Side-chain replacements in a minibinder against Bacillus subtilis single-stranded DNA-binding protein B

The target was single-stranded DNA-binding protein B from Bacillus subtilis.

Target sequence: MFNQVMLVGRLTKDPDLRYTSAGAAVAHVTLAVNRSFKNASGEIEADYVNCTLWRKTAENTALYCQKGSLVGVSGRIQTRSYENEEGVNVYVTEVLADTVRFMDPKPREKAAD

Starting binder sequence: GYVNLYDGEEAELAPYNYFLAFLRENAGRMSRRERRREIREFIRFLQRLIRQAERLLRDPGLEPGVRSFIEDLLDAYRRMLRRARRLLQ

Folding the sequences together gives this model.
Amino acid sequence: MFNQVMLVGRLTKDPDLRYTSAGAAVAHVTLAVNRSFKNASGEIEADYVNCTLWRKTAENTALYCQKGSLVGVSGRIQTRSYENEEGVNVYVTEVLADTVRFMDPKPREKAAD
Amino acid sequence: GYVNLYDGEEAELAPYNYFLAFLRENAGRMSRRERRREIREFIRFLQRLIRQAERLLRDPGLEPGVRSFIEDLLDAYRRMLRRARRLLQ
């Protein structure tokens, strides 16, 4: 019935901006979202969330973001399915982004190599 | 705020616009009582989102960019709540 997702995470790779045959911009990104708790080893694990971006959202994310960029995503969960080569249905869950906020406040410079 | 990175009213109010589309698509199949019930449930949904955003903003450890993002969402949810309440009038 109601479907809303809010995420803050880092891109796992540079956005790959593409255009459909109809000219609509699309980008698929994966966010690493840290859990709010530590595991048994004292480490913070991440959830990897697939997001689909369309139109201006896709273009702006490709323009302003790269691997490691901190972003906020507001959107909805969407599922789809396809049949794999073995004839088995595979279900994919993703976030369909309504908005993306670029939140990288400062470039981090690494120490010289 | 929210407008700095993205513009367009539809993106800001997506949950409300999806809800309006639901009401339009089902208008011929809903009584006035059923329509008002759906609006009240949407209002409660927005109120839960607002409370969640408010709780997150109490964290003193939020990065300023994250805080600003949540504040913009909270403002958008409050605007949608006002619009949803007008649907009951």

All the structures and binding outcomes described here were predicted computationally, and none was measured.

Carrying Y6T/S68A, the binder was predicted to bind slightly better than the starting design, and this mutant became the baseline. Tyr6, in a binder loop, had made no consistent contact. Thr6 lay against target Thr99 and hydrogen bonded to the backbone of target Val100, including through its own backbone. Nearby, binder Val3 gained a backbone hydrogen bond to target Phe102 and contact with Tyr64, while binder Leu5 met target Asn60. Threonine favors extended conformations, so it may have helped this segment line up along the target's strand. In helix 3, Ala68 gave up the serine's hydrogen bond to target Arg101. The two effects were not separated here.

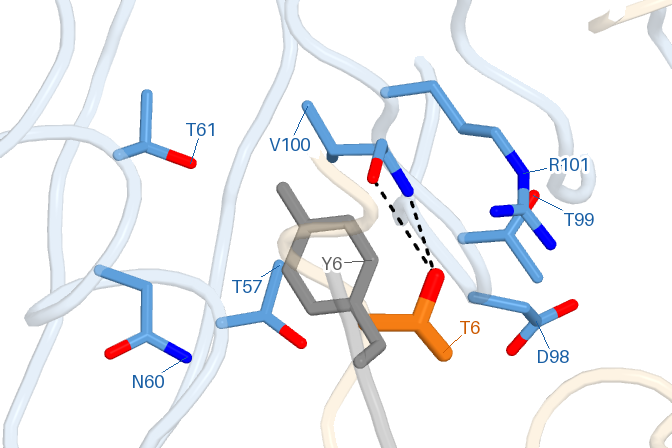
Y6T is shown near target Thr99 and Val100, with the old side chain in gray, the new one in orange and target residues in blue. These views use one predicted model apiece and draw its polar contacts as dashes; some don't hold up in repeat predictions, and the text doesn't count them.

With N4D, the binder appeared in the prediction to hold the target about as tightly, and the baseline stayed. Asn4, in the binder's N-terminal strand, had only grazed target Val100 and Arg101, whereas Asp4 formed a salt bridge with Arg101. Other contacts shifted both ways, with binder Glu12 leaving target Thr99 and binder Asp7 reaching target Thr57. The charge pairing made chemical sense but brought no clear net benefit.

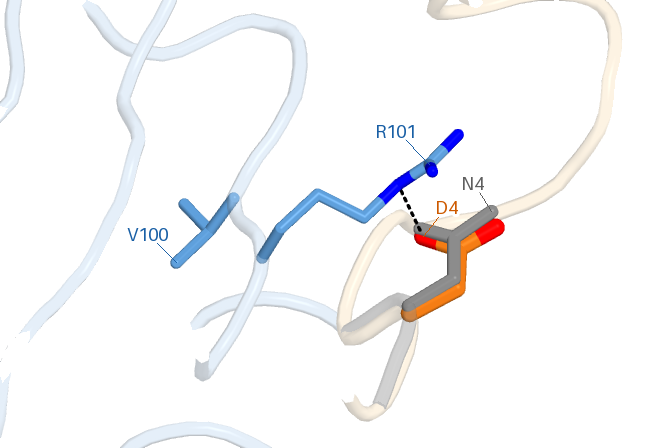
N4D is shown with target Val100 and Arg101.

Benchmarked against the baseline, the V3Y mutant ranked about equally for predicted binding and was not kept. Like valine, tyrosine at this strand position touched target Phe102 and paired with its backbone. It exchanged contact with target Tyr64 for a hydrogen bond to Asp104, while binder Thr6 lost its backbone pairing with target Val100. Gains at one end of the segment may have cancelled losses at the other.

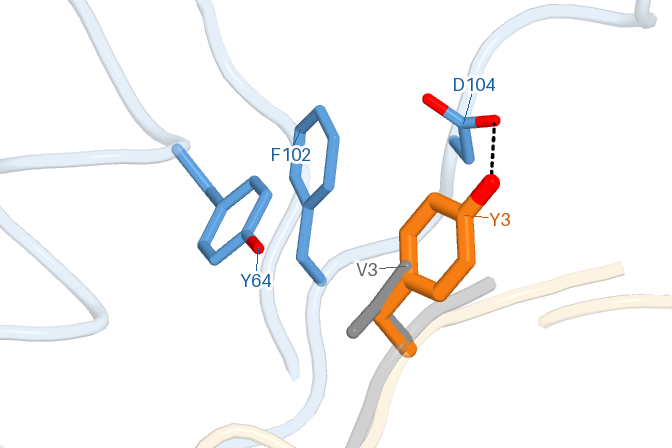
V3Y is shown with target Tyr64, Phe102 and Asp104.

With L73H, the modelled complex seemed more tightly bound, and this became the baseline. Leu73, in helix 3, had rested on target Met6 and Ser74. Histidine preserved both contacts and added a hydrogen bond to Ser74. This patch of the target's sheet mixes greasy and hydroxyl-bearing side chains, so a ring that could both pack and hydrogen bond probably suited it better. The gain came despite the loss of backbone pairing between binder Thr6 and target Val100.

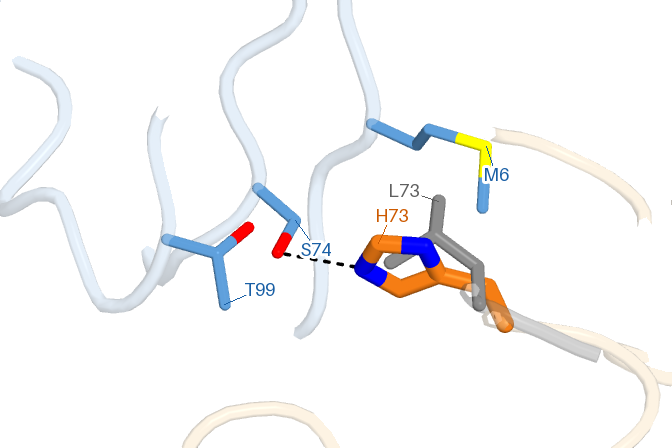
L73H is shown with target Met6, Ser74 and Thr99.

Carrying D7E, the binder was predicted to bind much like the baseline, so Asp7 stayed. This loop aspartate had touched target Lys56 and made a backbone hydrogen bond with Thr57. The longer glutamate formed a salt bridge with Lys56 but let go of Thr57, plausibly an even trade.

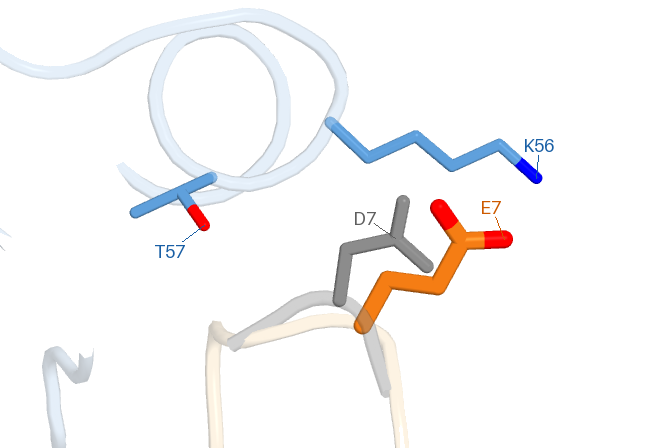
D7E is shown with target Lys56 and Thr57.

With E12Y/Y18R/E41R/E71Q, the binder appeared to bind more tightly in the prediction, and all four replacements entered the baseline. In helix 1, Arg18 turned the tyrosine's hydrogen bond with target Asp98 into a salt bridge, although it sat close to the like charge of target Arg76. Tyr12, in the same helix, touched target Thr99 as the glutamate had. Position 41 in helix 2 stayed against target Phe2, and position 71 in helix 3 had no lasting contact before or after. The salt bridge may have helped, as may the removal of three acidic side chains, but no single replacement could be credited.

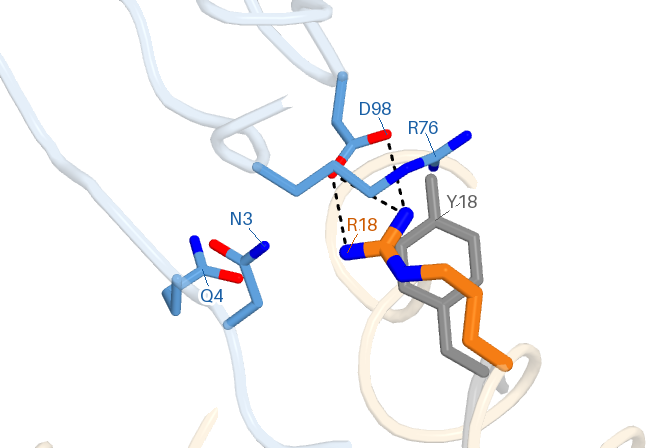
Y18R is shown with target Asn3, Gln4, Arg76 and Asp98.

Set against the baseline, the Y12F/V66Y mutant ranked lower for predicted binding and was dropped. Phe12 still touched target Thr99, and Tyr66, in helix 3, covered target Val8 and Met103 as valine had. However, binder Phe69 lost target Met103, and binder Val3 lost target Tyr64. The bulky Tyr66 may have displaced its neighbor Phe69, though the missing hydroxyl at position 12 could also have mattered.

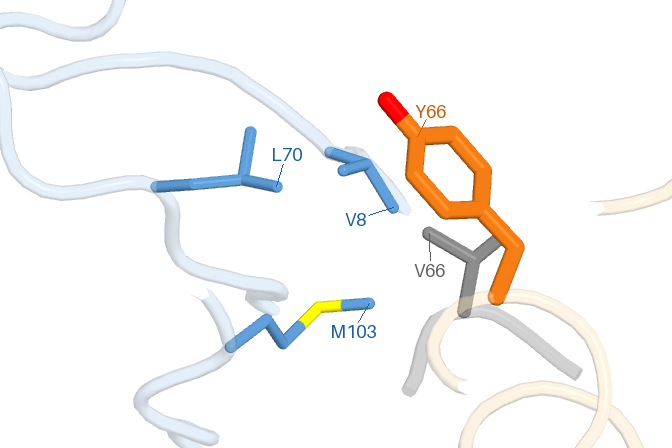
V66Y is shown with target Val8, Leu70 and Met103.

With F42M, the computed complex seemed about as tightly bound, and the baseline was unchanged. Both side chains at this helix 2 position leaned on target Phe2, although binder Phe19 lost touch with Phe2 in the mutant. A flexible hydrophobic side chain could apparently stand in for the ring.

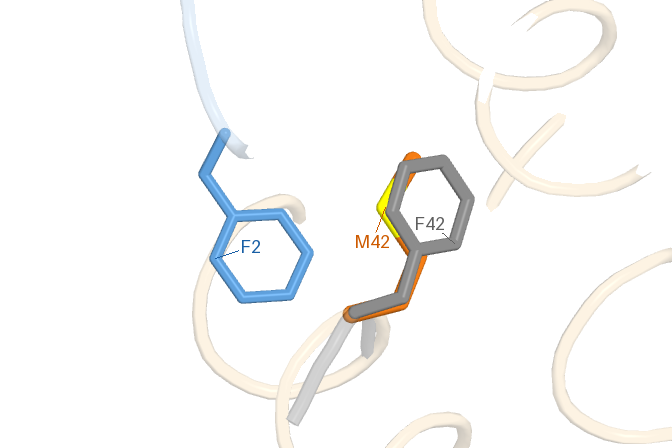
F42M is shown with target Phe2.

Carrying F22Y, the binder was expected to bind about as well as the baseline, which was retained. Phe22, in helix 1, had sat against target Met1, while tyrosine only brushed it. Binder Arg18 picked up contact with Met1, perhaps compensating, while binder Val3 and Phe19 lost target Tyr64 and Phe2, respectively. The added hydroxyl found no partner on the target.

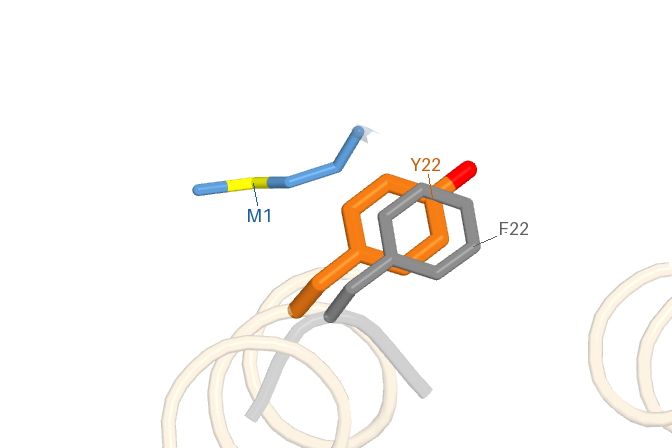
F22Y is shown with target Met1.

With T6Q/E38V/V66Y/Y77L, the binder appeared to bind far less tightly in the prediction, and the mutant was discarded. Gln6 still touched target Thr99 but lost the threonine's hydrogen bonds to Val100, and binder Val3 no longer nestled against target Tyr64 and Phe102. Tyr66 kept target Val8 but lost Met103, and binder His73 lost its hydrogen bond to target Ser74. In helix 2, Val38 met target Met1 where glutamate had skimmed Phe2. In helix 3, Leu77 lacked the tyrosine's faint contact with target Gln4. Both the strand and helix 3 seemed disturbed, though the blame could not be divided among the replacements.

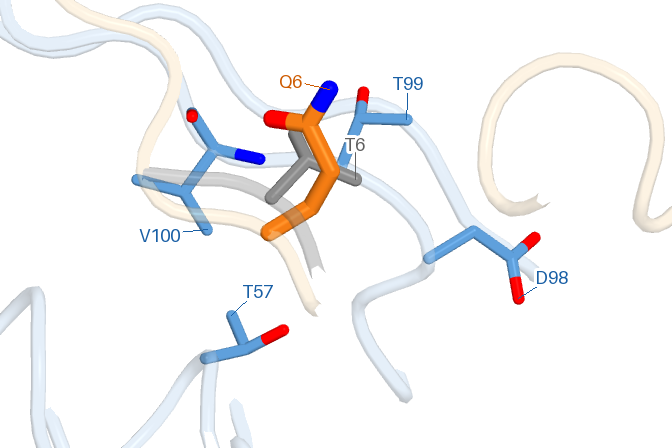
T6Q is shown with target Thr57, Asp98, Thr99 and Val100.

Benchmarked against the current baseline, a repeat of V3Y ranked about equally for predicted binding and was not adopted. This time Tyr3 kept the valine's contact with target Tyr64 and its backbone bond to Phe102, but stopped packing against Phe102. Binder Tyr2 took over that packing, which may explain the even result.

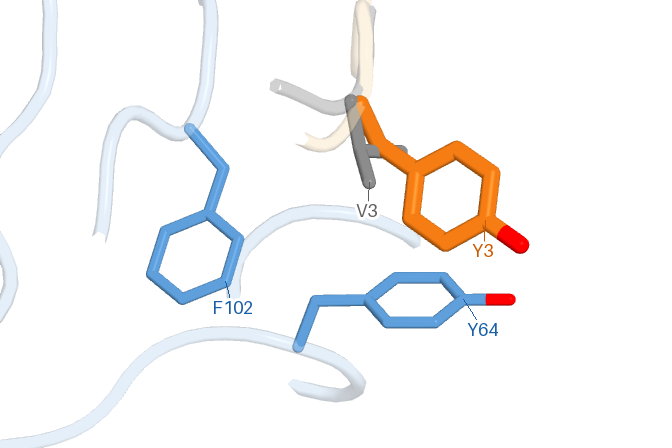
V3Y is shown with target Tyr64 and Phe102.

With N4D tried again, the modelled complex seemed more tightly bound, and the replacement joined the baseline. As before, the asparagine's glancing contacts gave way to a salt bridge with target Arg101, so that contact alone did not explain the different outcome. One possibility was that the binder, having since shed Glu12 and two other glutamates, could better accommodate a new negative charge.

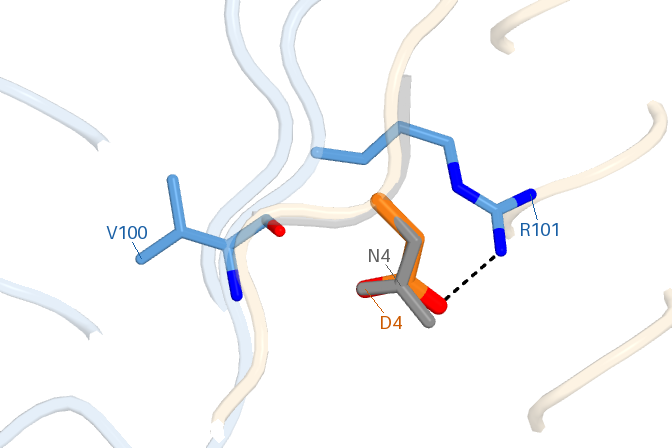
N4D is shown beside target Val100 and Arg101.

Carrying A68S, the binder was predicted to bind like the baseline, so Ala68 stayed. The restored serine in helix 3 hydrogen bonded to target Arg101, but in this baseline alanine already did so through the backbone. The hydroxyl therefore looked dispensable, which hinted that Y6T had supplied the slight gain in the first mutant.

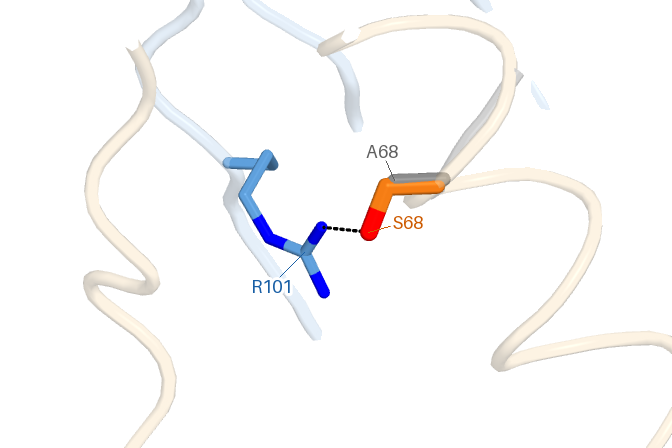
A68S is shown with target Arg101.

With V3Y on the baseline containing Asp4, the binder appeared to bind less tightly in the prediction, and Val3 was kept. Tyr3 held the backbone bond to target Phe102 but lost the valine's packing against both Tyr64 and Phe102. Binder Gly1 also lost its backbone bond to target Asp104, and binder Tyr2 came away from target Arg101. Since tyrosine had been tolerated twice, its cost seemed to depend on context. Perhaps the adjacent salt bridge left the strand less freedom to adjust around a large ring.

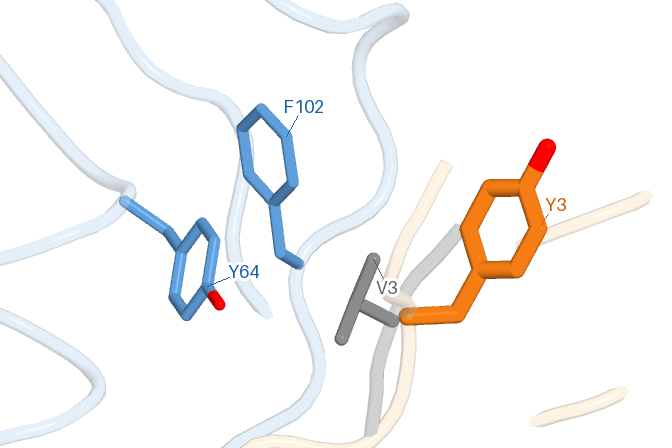
V3Y is shown beside target Tyr64 and Phe102.

The best design overall carried N4D/Y6T/E12Y/Y18R/E41R/S68A/E71Q/L73H. It ranked far above the starting design for predicted binding, with moderate confidence in its modelled interface.

Final binder sequence: GYVDLTDGEEAYLAPYNRFLAFLRENAGRMSRRERRREIRRFIRFLQRLIRQAERLLRDPGLEPGVRAFIQDHLDAYRRMLRRARRLLQ

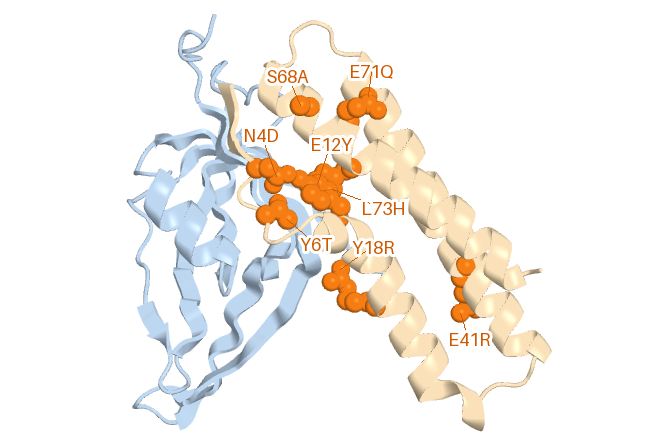
The whole final complex is shown with the target in pale blue, the binder in pale orange and the side chains that differ from the start as orange spheres.

Taken together, the predictions favored a binder whose N-terminal segment paired with the target backbone at Val100, Phe102 and Asp104. Compact, beta-branched residues suited binder positions 3 and 6, with the hydrophobic Leu5 lying against target Tyr64 and Phe102. They also favored hydrophobic cover from binder Phe19, Phe42 and Phe45 around target Phe2, where methionine served about equally at 42, and from binder Val66 and Phe69 over target Val8 and Met103.

Among polar contacts, the predictions favored histidine at binder position 73, facing target Ser74 and Thr99, and acids at binder positions 4 and 72, facing target Arg101, although Asp4 helped only in the later background. Binder Arg18 opposite target Asp98 was favored as part of a group. The changes to avoid were those that loosened the strand's packing or backbone pairing, such as tyrosine at 3 alongside Asp4 and possibly glutamine at 6. Tyrosine at 66 was also suspect, since both mutants carrying it ranked lower, but it was never tested alone.